# Nanobody design review: a DUF4926 domain-containing protein from Cyanophyceae

Target, the DUF4926 domain-containing protein: MKTPQLLDTIAIVKPISIDRLSLMESEYEFNGTLPVGLVGTIVNIHEHNREIDYLVEFADSDGCEFAIAYLQASEFITLQYELTAA

Starting nanobody: QWQLVESGGGLVQAGGSLRLSCTASGHILWRWTNGWYRQTAGNEREWVAAIAILRRTKYADSVKGRFTISRDNAKNTVYLQMNSLKPEDTAVYYCAAGTRANPTGEEDYDYWGQGTPVTVSS

The two are predicted to dock like this:
Amino acid sequence: MKTPQLLDTIAIVKPISIDRLSLMESEYEFNGTLPVGLVGTIVNIHEHNREIDYLVEFADSDGCEFAIAYLQASEFITLQYELTAA
Amino acid sequence: QWQLVESGGGLVQAGGSLRLSCTASGHILWRWTNGWYRQTAGNEREWVAAIAILRRTKYADSVKGRFTISRDNAKNTVYLQMNSLKPEDTAVYYCAAGTRANPTGEEDYDYWGQGTPVTVSS
Repeated sequence: MKTPQLLDTIAIVKPISIDRLSLMESEYEFNGTLPVGLVGTIVNIHEHNREIDYLVEFADSDGCEFAIAYLQASEFITLQYELTAA
Repeated sequence: QWQLVESGGGLVQAGGSLRLSCTASGHILWRWTNGWYRQTAGNEREWVAAIAILRRTKYADSVKGRFTISRDNAKNTVYLQMNSLKPEDTAVYYCAAGTRANPTGEEDYDYWGQGTPVTVSS
């Protein structure tokens, strides 16, 4: 498995609770967790005190960002596919 | 090397206003949760306000309605607009940044500025 990189697509493998999230929609509270399998995009990588955190952006079906969170590598898998040019 | 730098502090009369700024060289502030703390001599730092990565704001009860935190992503700057200032607002003001989405204390912030003093006279 390659080290996660900027702009990688990922799927979470653990539920992510609301206290971990910065939410776009402040009018109605999201009340729960992001489910296992939800897909997001790495938009920042941060290392501090020998820990690496990945800022992952989650978008709705219209492409509108609704949540963002720093996750550890253990909380997601990268969805990396290479298309072979013909 | 990046660091947070506060500016805009000074002496102001009660009822007056000040706008504090916090900038970072070499890093993008809008990828972080940002906050303001303040400290008077002999006391622990007191939380004032926070702005989340996606701009939701929170305030200490002592400043609600008087202070506004905001962020200008194009200028890479976080602001604290302080209105209706009172002598008890006198403190050194610190900006902070970190990866915790909903920090609960100063230990949840990773980076701090050096502080900008604010004095509110009666």

The site has a strand face, which includes target Asn44, His46, His48, Leu55, Ile68 and Tyr70, and a stretch from Ile18 to Met24 that passes from helix into loop. In the starting binder, CDR1 lies on the strands, while CDR2 and CDR3 each reach both regions.

All structures and outcomes here are computed, and none is measured. Residues are numbered sequentially along each chain, without an antibody numbering scheme. Each design is built on and compared with the template, the best-ranked variant so far, which is initially the starting nanobody.

## 1. L54Q and D110Y

Against the template, the L54Q and D110Y variant loses heavily on predicted affinity. In the template, binder Leu54 in CDR2 nestles among target Ser22, Leu23, Met24, Glu65, Ala67 and Ile68, while Asp110 in CDR3 rests against target His48. The variant cannot be placed reliably on the target. Glutamine's polar amide may suit the largely nonpolar pocket poorly, but either edit could be responsible, and neither is kept.

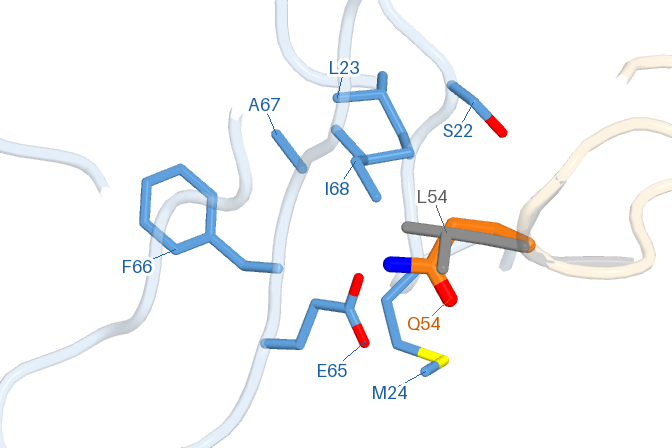
L54Q laid onto the template's pose, with the old side chain in gray, the new in orange, and target residues including Leu23, Met24 and Ile68 in blue. Throughout, dashed lines are the polar contacts of just the one model drawn; the text goes by what most predictions agree on, which may be fewer bonds.

## 2. N102W

Predicted binding strength for the N102W variant is far lower than for the template. Binder Asn102 in CDR3 hydrogen-bonds to the backbone of target Asp19 and Leu21, where the helix ends. With tryptophan, no dependable binding mode emerges. A small amide suits exposed backbone groups, and a bulky indole probably cannot reproduce its bonds. Asn102 stays.

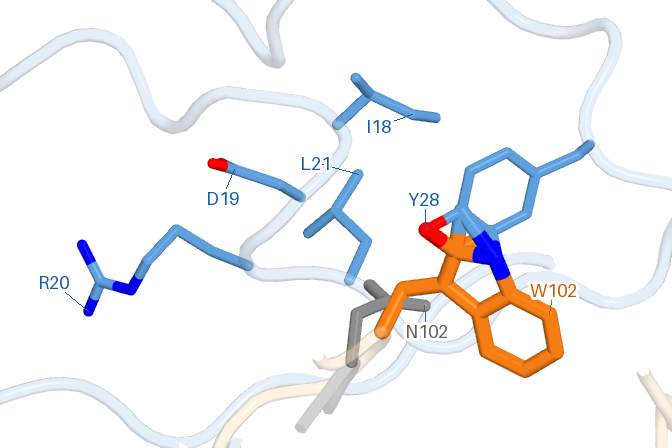
N102W beside target Ile18, Asp19, Arg20, Leu21 and Tyr28.

## 3. T99R and D110Y

In the presence of T99R and D110Y, modelled binding appears greatly diminished. Binder Thr99 in CDR3 sits against target His46 and Tyr70, and binder Asp110 against target His48. Both replacements are much larger and together might crowd the strand face, but the variant's placement is too uncertain to show this. The two effects cannot be separated, and the template is unchanged.

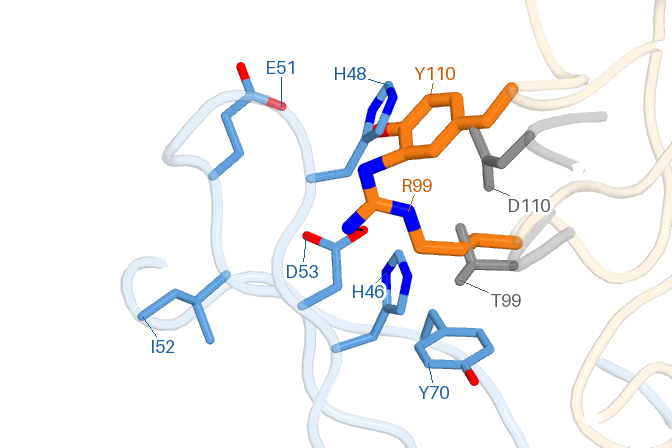
T99R and D110Y with target His46, His48, Asp53 and Tyr70.

## 4. T99N and A101L

According to the prediction, T99N and A101L make the binder much worse at holding the target. In the template, Thr99 meets the rings of target His46 and Tyr70, and the methyl of binder Ala101 tucks against target Arg20 and Leu21. Leucine may need more room than that spot offers, though without a trustworthy pose this is conjecture. Both edits are dropped.

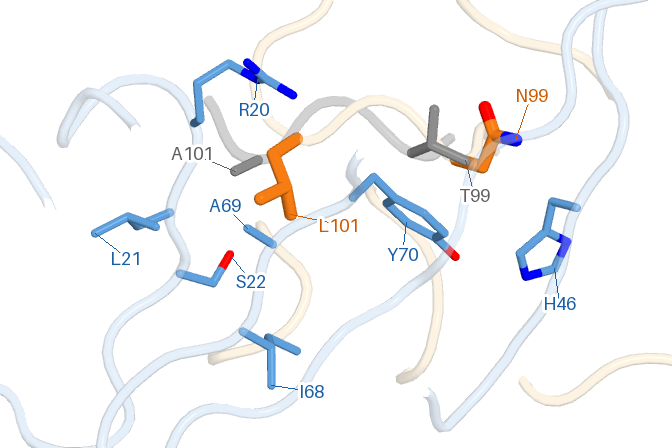
T99N and A101L near target Arg20, Leu21, His46 and Tyr70.

## 5. T99N

The expected effect of T99N alone on affinity is strongly detrimental. Where binder Thr99 leans on target His46 and Tyr70, asparagine yields no well-defined complex. It lacks threonine's methyl group and probably offers those rings too little nonpolar surface. This edit suffices for a large loss, so the previous design says little about A101L. The template keeps Thr99.

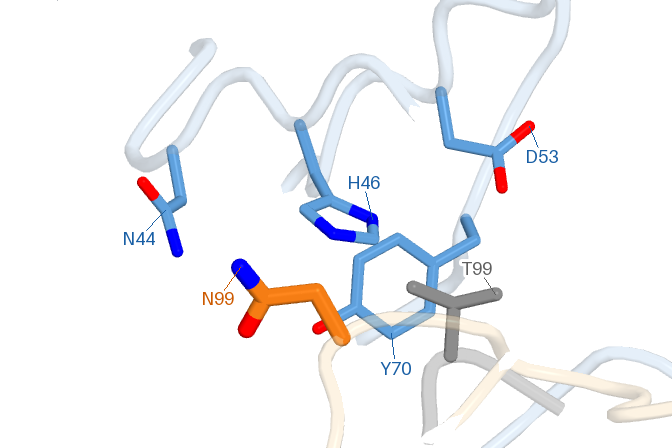
T99N among target Asn44, His46, Asp53 and Tyr70.

## 6. R31Y and L54N

Together, R31Y and L54N strongly disfavor predicted binding. Binder Arg31 in CDR1 hydrogen-bonds to target Asn44 and the Val43 backbone, and lies along target Leu55. Binder Leu54 fills the pocket between the target's loop and strand. The variant's contacts cannot be read with confidence. As in design 1, an amide replaces that leucine, which casts suspicion on L54N without isolating it. Neither edit is carried forward from this design.

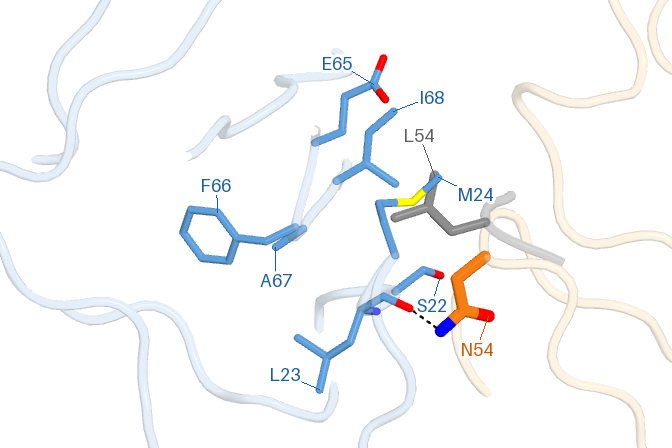
L54N with target Ser22 to Met24 and Glu65 to Ile68.

## 7. R56Y and Y111L

The R56Y and Y111L variant loses to the template by a wide margin on computed affinity. Binder Arg56 has no lasting target contact in the template, whereas binder Tyr111 hydrogen-bonds to target His46 and lies against both His46 and His48. Leucine supplies neither the hydroxyl nor the flat ring, making Y111L the likelier cause, although the variant has no reliable pose to check. The template stands.

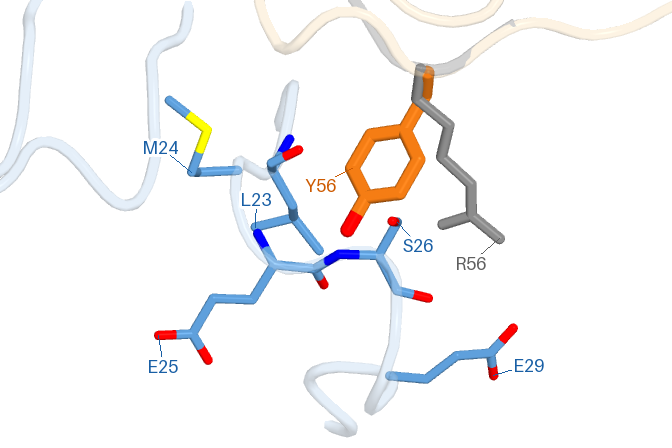
R56Y laid onto the template's pose, near target Leu23, Met24, Glu25, Ser26 and Glu29.

## 8. R55G

Modelled binding strength for the R55G variant seems higher than for the template. Neither arginine nor glycine at this CDR2 position touches the target consistently. Elsewhere, binder Arg31 gains contact with target Val43 and loses its hydrogen bond to Asn44. These shifts do not explain the gain, though glycine might let the backbone relax next to binder Leu54. This design becomes the template.

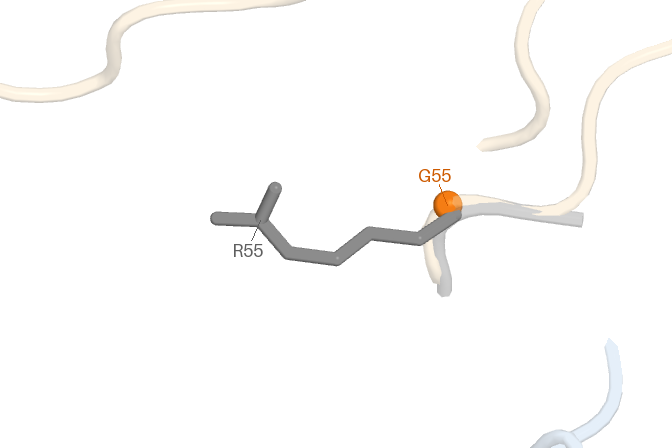
R55G, with no target residue close enough to be drawn.

## 9. W30R and R31Y

With W30R and R31Y present, predicted binding appears enhanced. Binder Trp30 has no steady partner, but Arg30 forms a salt bridge with target Glu65. Binder Tyr31 keeps arginine's contacts with target Asn44 and Leu55 and its backbone hydrogen bond to Tyr70, giving up the contact with Val43. The charge pair may help, as may an aromatic ring against the target leucine. Both edits enter the template. Tyrosine is evidently tolerated here, adding to the suspicion of L54N in design 6.

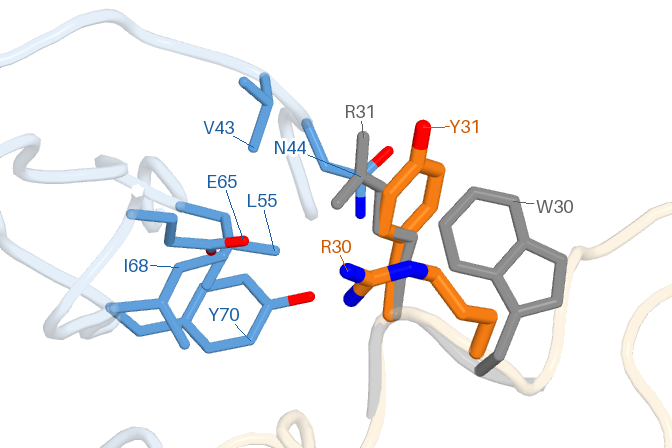
W30R and R31Y with target Val43, Asn44, Leu55, Glu65 and Tyr70.

## 10. D110H

By the prediction, D110H leaves the binder worse at holding the target. Binder His110 rests against target His48 just as aspartate does, so the contacts leave the loss unexplained. A small, negatively charged side chain may be a better neighbor for that histidine. Asp110 is retained.

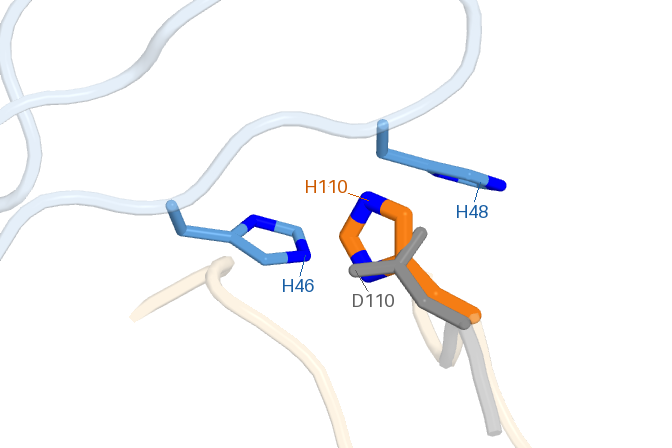
D110H beside target His46 and His48.

## 11. I53Y and T99E

The computed effect of I53Y with T99E on affinity is severely detrimental. Binder Ile53 presses against target Ile68 and Tyr70 while its backbone bonds to Ser22, and binder Thr99 also meets Tyr70. No credible complex is obtained for the variant. Tyrosine could be too bulky, or glutamate could be repelled by nearby target Asp53. Both edits are set aside.

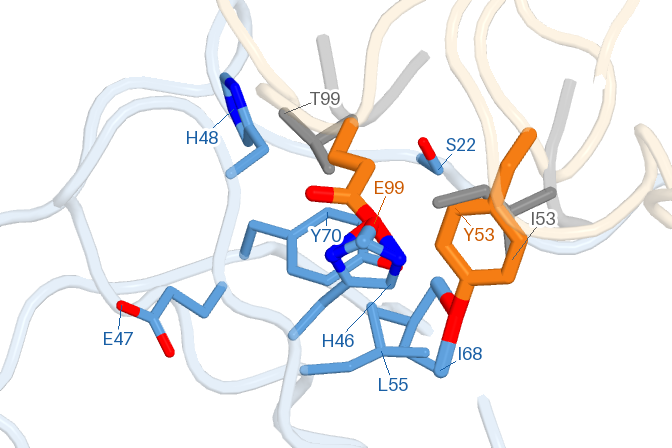
I53Y and T99E with target Ser22, His46, Leu55, Ile68 and Tyr70.

## 12. L54I and N102K

Within the binding loops, L54I and N102K are predicted to strongly disfavor binding. Binder Ile54 keeps leucine's contacts and adds target Phe66. Binder Lys102 bonds to the backbone of target Ile18 and touches Asp19, replacing asparagine's bonds to Asp19 and Leu21. Elsewhere, binder Ile53 gains target Leu55, binder Ala101 gains target Ser22, and binder Tyr111 stops packing against target His46.

Added contacts therefore do not guarantee a better design. Losing the asparagine bonds is a plausible cause, consistent with design 2, though isoleucine's different branching may also matter. The template is unchanged.

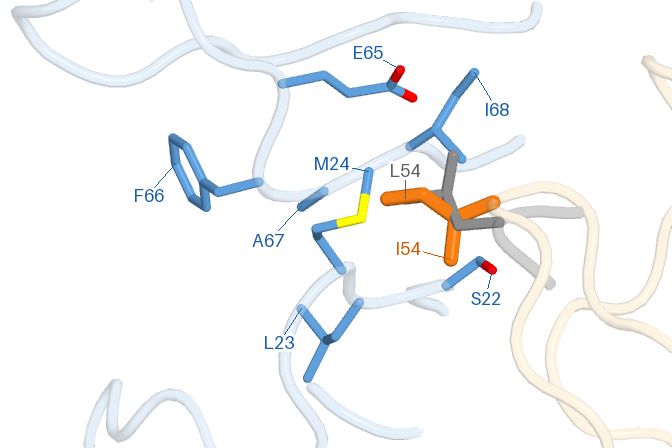
L54I among target Ser22, Leu23, Met24, Phe66 and Ile68.

## 13. R30H and W32Y

Against the template, the R30H and W32Y variant wins on predicted affinity. Binder Trp32 touches only target His46. Tyr32 keeps that contact, adds target Tyr70, and hydrogen-bonds to target Asn44 and His46. Binder His30 gives up the salt bridge to target Glu65 and finds no regular partner. The gain probably comes from tyrosine, whose ring and hydroxyl suit this mixed aromatic and polar patch, but the edits are not tested separately. Both are carried forward.

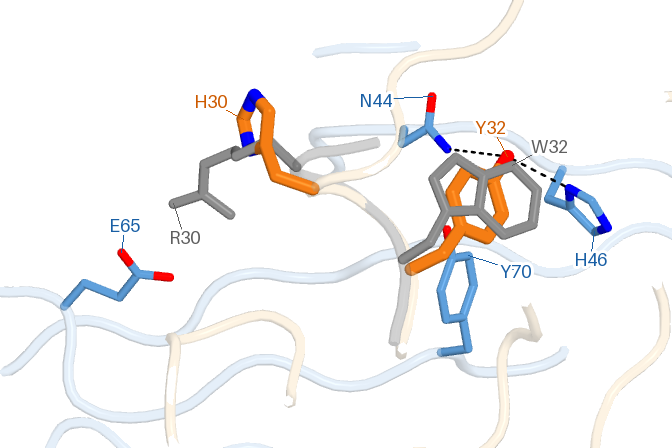
R30H and W32Y with target Asn44, His46, Glu65 and Tyr70.

## 14. Y32F and T99R

Computed binding strength for the Y32F and T99R variant seems about level with the template. Lacking the hydroxyl, binder Phe32 loses tyrosine's hydrogen bonds and touches only target His46. Binder Arg99 keeps threonine's contacts, reaches target His48 and forms a salt bridge with target Asp53. Binder Ala101 also trades target Arg20 for Ser22.

A gain at 99 may offset a loss at 32, or both edits may be nearly neutral. Arginine can at least fit in this setting, despite design 3. The template stays as it is.

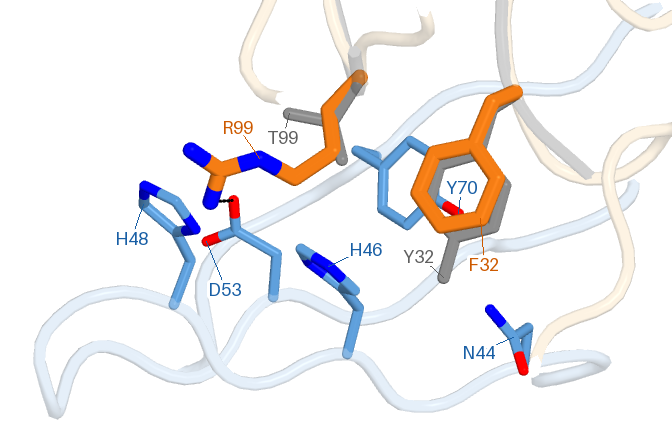
Y32F and T99R with target Asn44, His46, His48, Asp53 and Tyr70.

## 15. Y32R

In the presence of Y32R, modelled binding appears sharply diminished. Binder Tyr32 engages target Asn44, His46 and Tyr70, whereas the arginine variant settles into no convincing pose. Tryptophan, tyrosine and phenylalanine all lie against His46, suggesting that this spot favors a neutral aromatic ring over a flexible cation. Tyr32 remains.

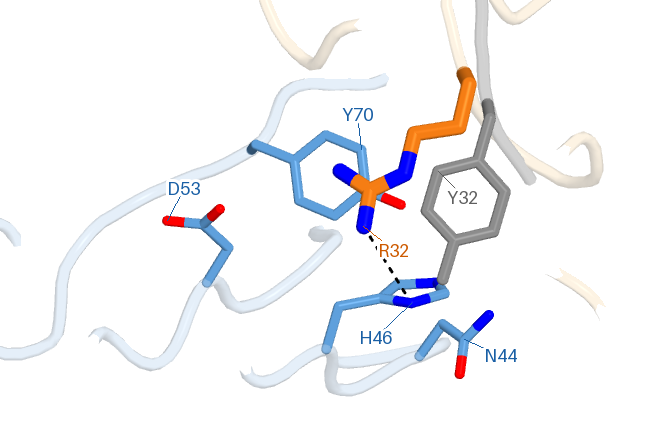
Y32R near target Asn44, His46, Asp53 and Tyr70.

## 16. L54D and D110E

According to the prediction, L54D and D110E make the binder far worse at holding the target. Binder Asp54 stays beside target Ser22 to Met24, exchanging the hydrogen bond to Ser22 for one to the Leu23 backbone, but loses Glu65, Ala67 and Ile68. Binder Arg56 also bonds to that backbone. Binder Glu110 leaves target His48 and hydrogen-bonds to His46, while binder Tyr111 loses its own bond to that residue. A charge in the nonpolar pocket and the rearrangement at the histidines could both contribute. Neither edit is kept.

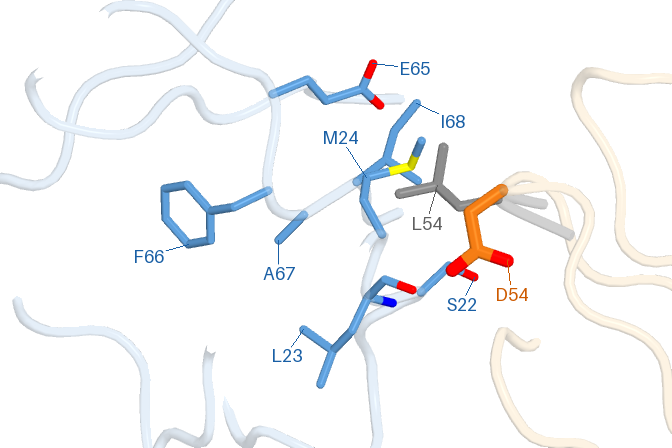
L54D with target Ser22, Leu23, Met24, Glu65, Ala67 and Ile68.

## 17. I53T

The expected effect of I53T on affinity is detrimental. Binder Thr53 still touches target Ile68 but loses isoleucine's contact with Tyr70 and its backbone hydrogen bond to Ser22. Threonine is similarly branched but shorter and more polar, so the fuller hydrophobic side chain probably both covers the strand and positions the CDR2 backbone. Ile53 stays.

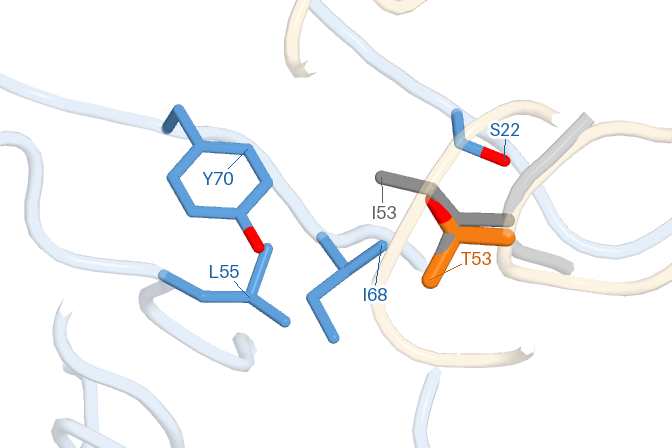
I53T with target Ser22, Leu55, Ile68 and Tyr70.

## The best-ranked design

Design 13 is the best overall, ranking far above the start in predicted binding, with a confidently modelled interface. It differs from the start by W30H, R31Y, W32Y and R55G.

Final sequence: QWQLVESGGGLVQAGGSLRLSCTASGHILHYYTNGWYRQTAGNEREWVAAIAILGRTKYADSVKGRFTISRDNAKNTVYLQMNSLKPEDTAVYYCAAGTRANPTGEEDYDYWGQGTPVTVSS

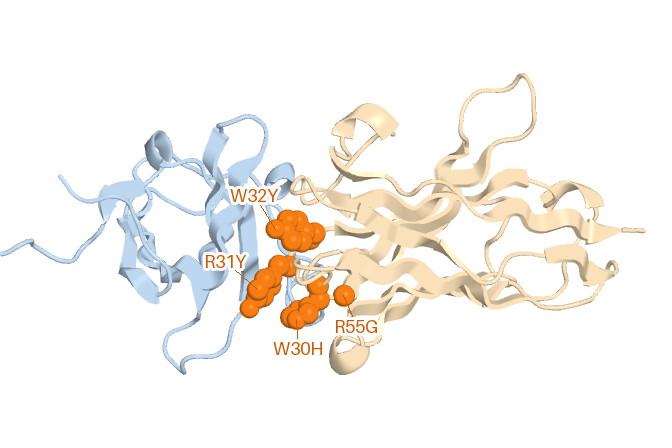
The whole final complex, with the target in pale blue, the binder in pale orange, and side chains that differ from the start as orange spheres.

## What this target wants from a binder

In CDR2, the predictions favor aliphatic side chains: Ile53 against target Ile68 and Tyr70, and Leu54 between the target's loop and strand, both with backbone bonds to target Ser22. Glycine is preferred to arginine at binder position 55. In CDR1, they favor Tyr31 over target Leu55 and an aromatic ring at 32, where tyrosine also bonds to target Asn44 and His46. A salt bridge from binder position 30 appears dispensable.

In CDR3, they favor Asn102 for the target backbone at the helix end, with Asp110 and Tyr111 at the target histidines. Binder Ala101 meets target Arg20 and Leu21 but is never varied alone. Binder position 99 seems to need some nonpolar surface against target His46 and Tyr70, supplied by threonine or, alongside Phe32, by arginine.

Single edits argue against Arg32, Thr53, Asn99, Trp102 and His110 in the binder. Paired edits, with less certainty, warn against polar or charged residues at 54, lysine at 102, tyrosine at 110 and leucine at 111.